Designing a minibinder against L-threonylcarbamoyladenylate synthase

The target is L-threonylcarbamoyladenylate synthase from Entomoplasmataceae, a tRNA-modification enzyme, possibly represented here by a single domain. The site combines a helix near its N-terminus with nearby loops rich in leucine and asparagine. All structures and binding effects described here are computed, not measured.

Target sequence: MLNSTQISKAILDLKNDEVIILPTDTIYGLSALWNKTNEVKINKLKNATNNKPLIVLISDIKQLDGMHIVENKAKDLLFEKLTTVIFKMNNDSQTIAVRLIEREDIKTIIDEVGPIFSTSVNKHGDKALNKKEELLNFNLNLNVYFDSEVTNTKPSKIYNSITDEWIR

Starting binder, 82 residues: QSFFSSSLSLSALAALYSDEALRALLSEIDAFFSSSSSPSEERARALYRRFRAFQRYYQRQNRDIENEDEIVERFVKVILRQ

The binder meets the site mainly through its third and fourth helices. Each design modifies the incumbent, the best so far, and is compared with it.

The first design, Y48W/L80V, changes binder Tyr48 in helix 3, which rests on target Leu12, and Leu80 in helix 4, which touches target Ile11 and Leu12. The pair is expected to help and enters the incumbent. Trp48 spans target Lys9, Leu12 and Asn16 and hydrogen-bonds to Asp13, while Val80 adds target Lys15 and Glu112. Broader coverage of the helix probably contributes, though neither substitution is isolated.

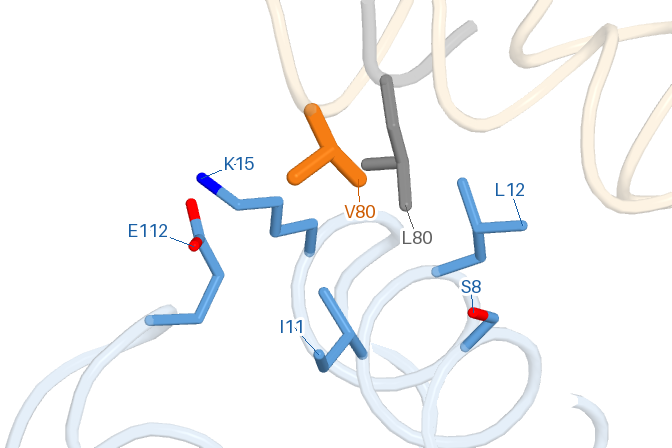
L80V near target Ile11, Leu12, Lys15 and Glu112, with the old side chain gray, the new orange and the target blue. In every panel, a dashed line is a polar contact in that particular model; the text goes by what most predictions agree on, which may be fewer bonds.

R45Q/R52L replaces two helix 3 arginines. Binder Arg45 hydrogen-bonds to target Asn16 and the Lys15 backbone; Arg52 forms a salt bridge with target Asp13 and hydrogen bonds with Asn143 and Tyr145. This is expected to hurt badly. Gln45 only grazes the target, and Leu52 keeps contact but cannot make those polar bonds, so weakening both positions together may be the cost.

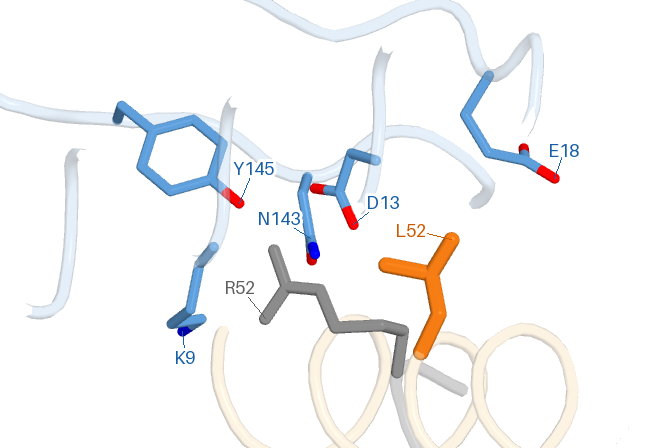
R52L beside target Asp13, Glu18 and Asn143.

In Q1L/Q55M, binder Gln1 has no lasting contact and Gln55, in helix 3, brushes target Lys9. Little change is expected. Leu1 stays free, and Met55 settles against Lys9, apparently too small a gain to matter here.

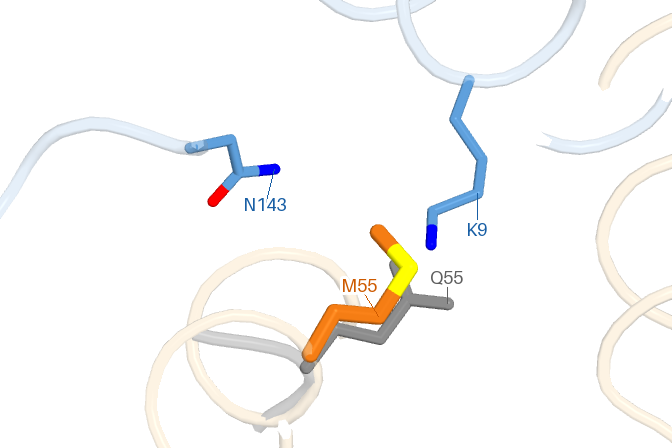
Q55M near target Lys9 and Asn143.

R45K/F75Y alters binder Arg45, bonded to target Lys15 and Asn16, and Phe75 in helix 4, which lies on target Leu12. The combination is expected to hurt. Lys45 retains Asn16 but loses the Lys15 bond, while Tyr75 still meets Leu12. Either reduced contact or a hydroxyl near a hydrophobic patch could be responsible.

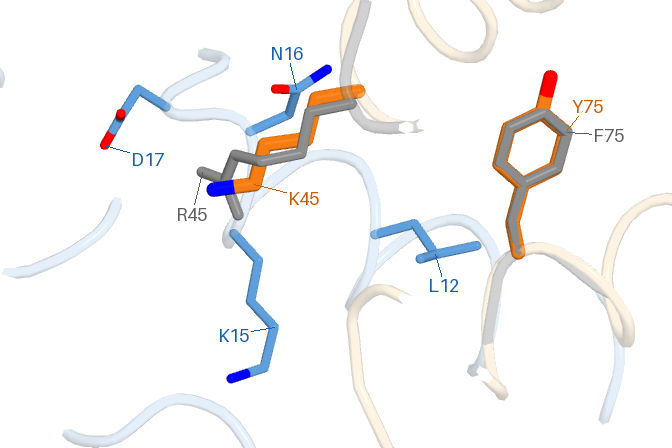
R45K/F75Y with target Leu12, Lys15 and Asn16.

Further along helix 3, R56T/R60I replaces binder Arg56, which hydrogen-bonds to the target Asn141 backbone, and Arg60, which does likewise at Leu136 and Leu142. Shortening them is expected to hurt. Thr56 bonds to target Asn143 and Ile60 touches Leu140, but the original backbone bonds vanish, suggesting that this loop favors long hydrogen-bond donors.

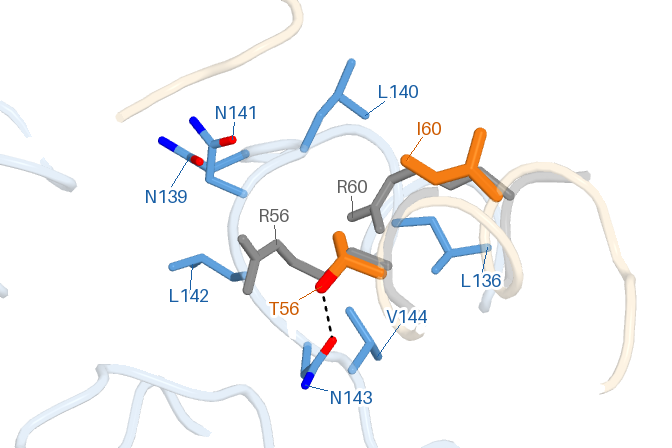
R56T/R60I against the target segment from Leu136 to Val144.

S5A/D19P/A53G changes binder positions in the N-terminal loop, helix 2 and helix 3, none in steady contact with the target. It is expected to hurt severely, and the complex cannot be modelled reliably. Lost contacts offer no explanation, but proline and glycine can destabilize helices, so the fold may suffer.

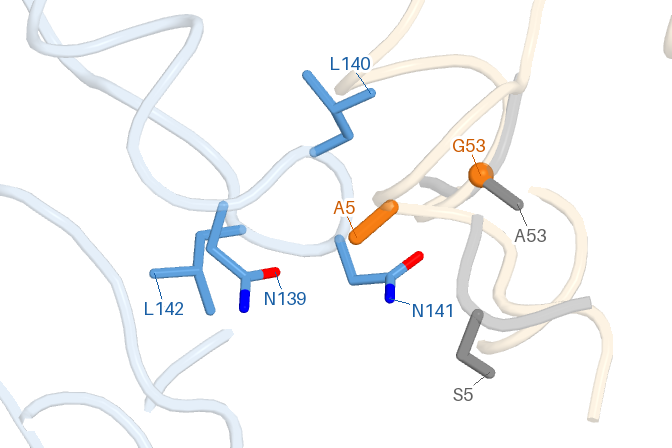
A53G and S5A near target Asn139 to Leu142, with the variant overlaid on the earlier pose.

F3W/R45W/R81P replaces binder Arg45, with its bonds to target Lys15 and Asn16, and the loop residues Phe3 and Arg81, which skim target Asn141 and Glu112 respectively. The expected effect is roughly neutral. Trp3 remains peripheral and Pro81 makes no steady contact. Trp45 lies across target Leu12, Lys15 and Asn16, so ring packing may compensate for lost hydrogen bonds.

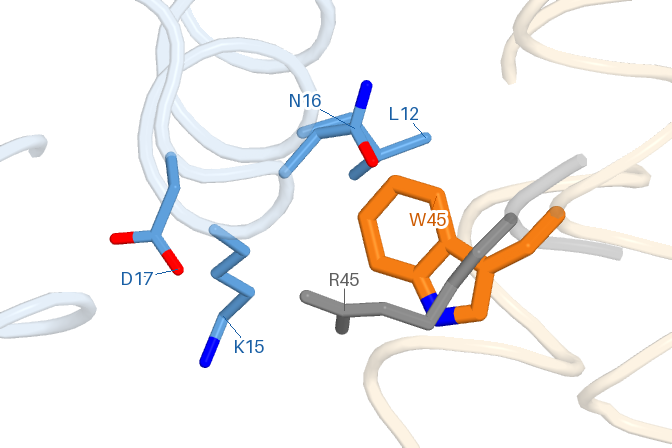
R45W beside target Leu12, Lys15 and Asn16.

R56K/E68A changes binder Arg56, lying along target Asn141 to Asn143, and Glu68 in helix 4, which forms a salt bridge with target Lys9. Together they are expected to hurt greatly. Lys56 keeps the Asn141 backbone bond but leaves Leu142, and Ala68 loses contact altogether. The missing charge partner for Lys9 is a plausible cause.

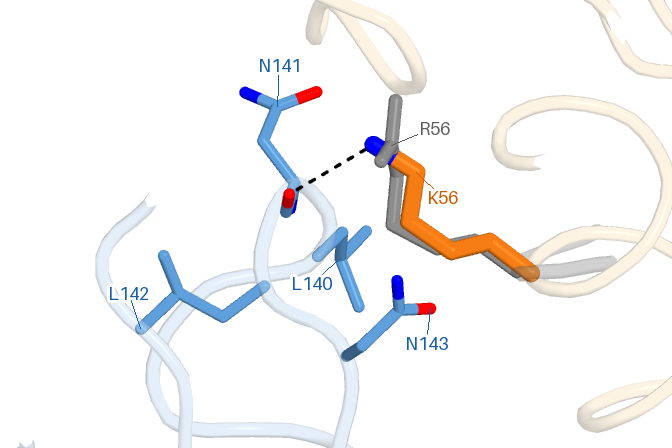
R56K along target Leu140 to Asn143.

In R49K/Q59I/E68W, binder Arg49 starts out hydrogen-bonded to target Asn16, Gln59 to the Val144 backbone, and Glu68 paired with Lys9. Binding is expected to be hurt substantially. Lys49 and Trp68 merely rest against their partners, and Ile59 disengages. Packing seems a poor replacement for these polar interactions taken together.

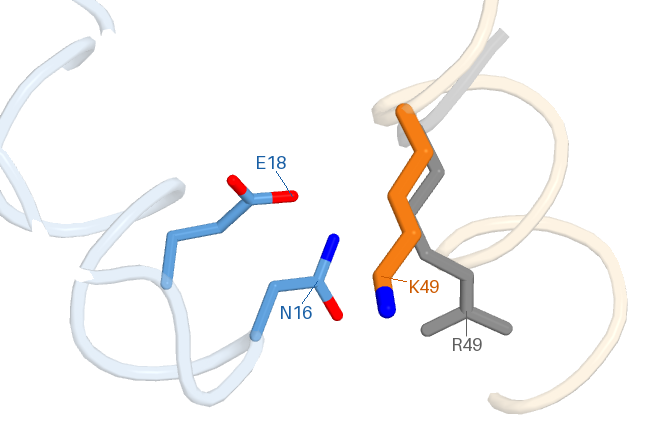
R49K near target Asn16 and Glu18.

F4Y/R52K makes conservative substitutions at binder Phe4, against target Leu140 and Asn141, and Arg52, bonded to target Asp13, Asn143 and Tyr145. The pair is expected to hurt considerably. Tyr4 preserves the old contacts, whereas Lys52 shifts its salt bridge to target Glu18 and drops the hydrogen bonds. That points toward position 52, where charge alone appears insufficient.

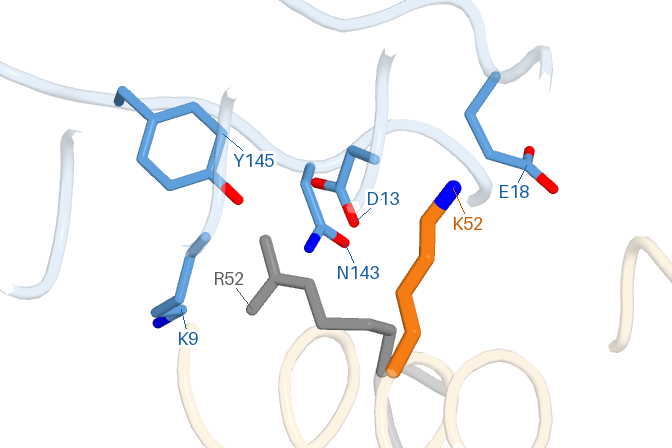
R52K among target Asp13, Glu18, Asn143 and Tyr145.

R56Q/R60I/R81K changes binder Arg56 and Arg60, both bonded to target backbone between Leu136 and Leu142, plus Arg81 at the fringe of target Glu112. These are expected to hurt heavily. Gln56 only touches target Asn141, Ile60 only Leu140, and Lys81 nothing consistently. Losing both backbone anchors is again a likely cause.

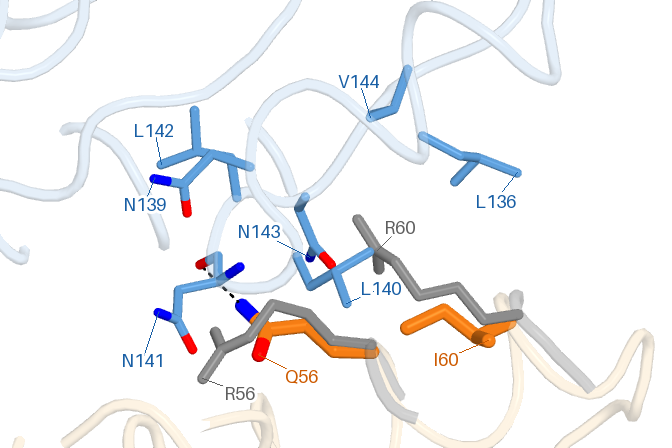
R56Q/R60I facing target Leu136 to Val144.

R45H/R52F/R56Q replaces the binder arginines that bond to target Lys15 and Asn16, to Asp13, Asn143 and Tyr145, and to Asn141, respectively. It is expected neither to help nor hurt appreciably. His45 still hydrogen-bonds to target Asn16, Phe52 covers Asp13, Glu18 and Asn143, and Gln56 touches Asn141. Flat rings may mimic arginine's planar end, and binder Arg60 gains a bond to the target Asn139 backbone. The contacts only partly explain this tolerance.

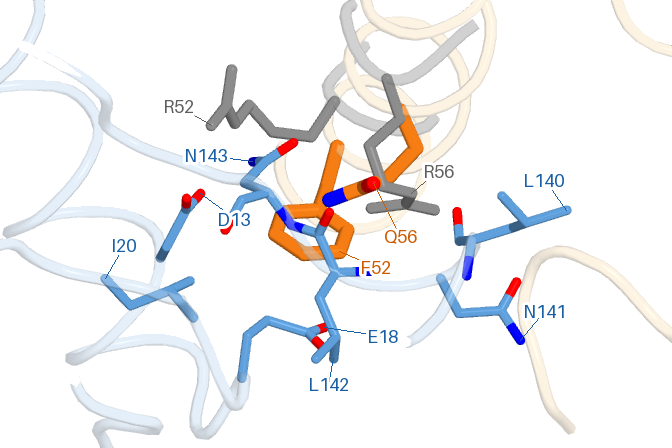
R52F/R56Q near target Asp13, Glu18, Asn141 and Asn143.

F4D/R45A removes binder Phe4 from target Leu140 and Asn141, and Arg45 from Lys15 and Asn16. The design is expected to hurt a great deal. Asp4 finds no steady partner and Ala45 scarcely reaches Asn16, so both edges of the interface probably loosen.

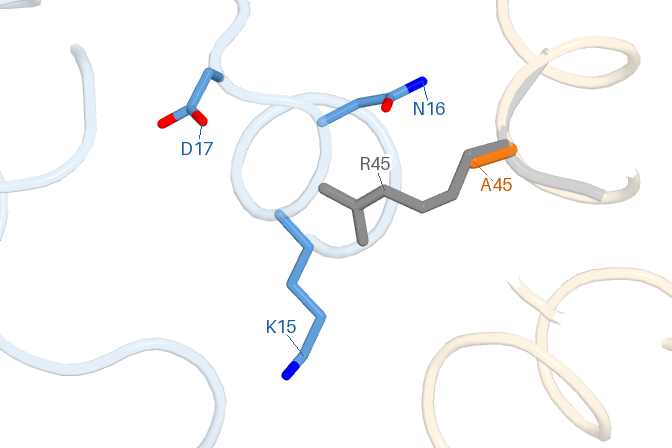
R45A beside target Lys15 and Asn16.

With R49T/R56Y, the residues replaced are binder Arg49, bonded to target Asn16, and Arg56, along target Asn141 to Asn143. Here the substitutions are expected to hurt sharply. Thr49 keeps its hydrogen bond, but Tyr56 moves toward target Leu136, Leu140 and Leu142. Binder Arg52 also loses its bond to target Tyr145, suggesting that the ring disturbs neighboring interactions.

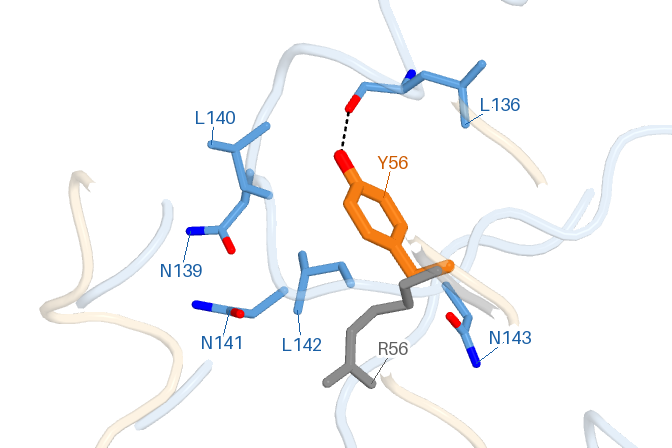
R56Y amid target Leu136, Leu140, Asn141 and Leu142.

F4D/S6Q/Q55L changes binder Phe4, against target Leu140 and Asn141, the nearby unengaged Ser6, and Gln55, which brushes target Lys9. This set is expected to help and becomes part of the incumbent. Asp4 hydrogen-bonds to Asn141, Gln6 takes over the Leu140 contact, and Leu55 leans on Lys9. Binder Arg52 adds a salt bridge to target Glu18. Since F4D also appeared in a poor design, any benefit from it probably depends on its companions.

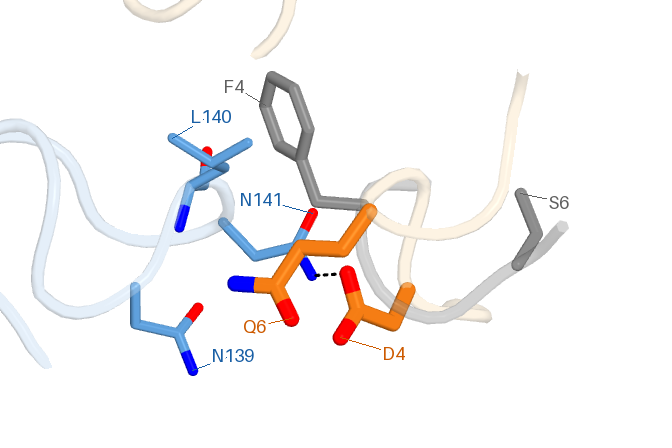
F4D/S6Q near target Leu140 and Asn141, with the old binder overlaid on the new pose.

R45E/W48Y replaces binder Arg45, bonded to target Lys15 and Asn16, and Trp48, which covers target Lys9, Leu12 and Asn16 and bonds to Asp13. The pair is expected to hurt markedly. Glu45 disengages and Tyr48 keeps only Leu12, consistent with a weakened hold on the target helix.

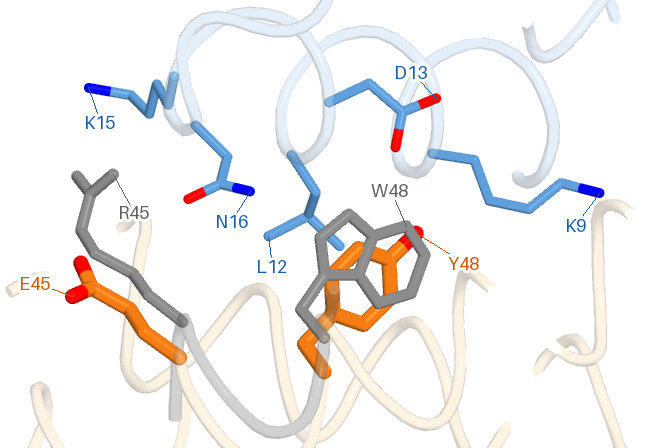
R45E/W48Y along the target helix from Lys9 to Asn16.

The best design overall carries F4D/S6Q/Y48W/Q55L/L80V. It is predicted to bind much better than the start, with a confidently modelled interface.

Final sequence: QSFDSQSLSLSALAALYSDEALRALLSEIDAFFSSSSSPSEERARALWRRFRAFLRYYQRQNRDIENEDEIVERFVKVIVRQ

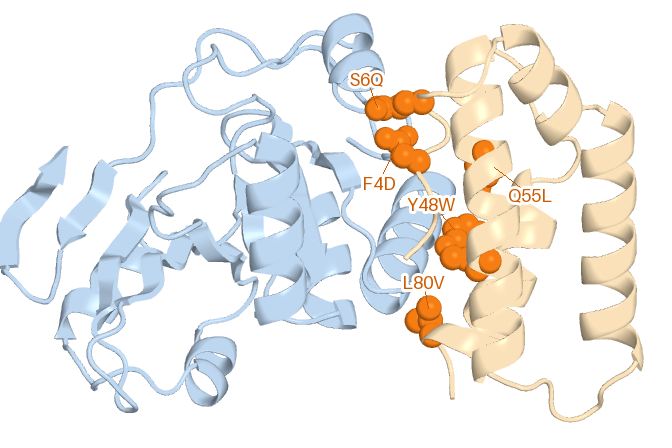
The final complex, target pale blue and binder pale orange, with side chains changed from the start as orange spheres.

The predictions favor hydrophobic cover around target Leu12, supplied by binder Trp48, Phe75, Val76, Ile79 and Val80. Target Lys9 suits a nonpolar neighbor at binder position 55 and an acid at 68. Binder position 45 needs to engage target Lys15 and Asn16, as arginine, histidine and tryptophan do. Arginine at binder position 52 pairs with target Asp13 and Glu18, although phenylalanine is tolerated in one combination. The target segment from Leu136 to Val144 favors hydrogen-bond donors from binder Arg56, Gln59 and Arg60, with the binder's N-terminal loop covering Leu140 and bonding to Asn141.

Because every design combines substitutions, individual preferences remain inferences. The predictions argue against small or acidic residues at binder position 45, leucine or lysine at 52, losing Glu68, replacing Arg56 and Arg60 together, and putting proline or glycine into the binder's helices.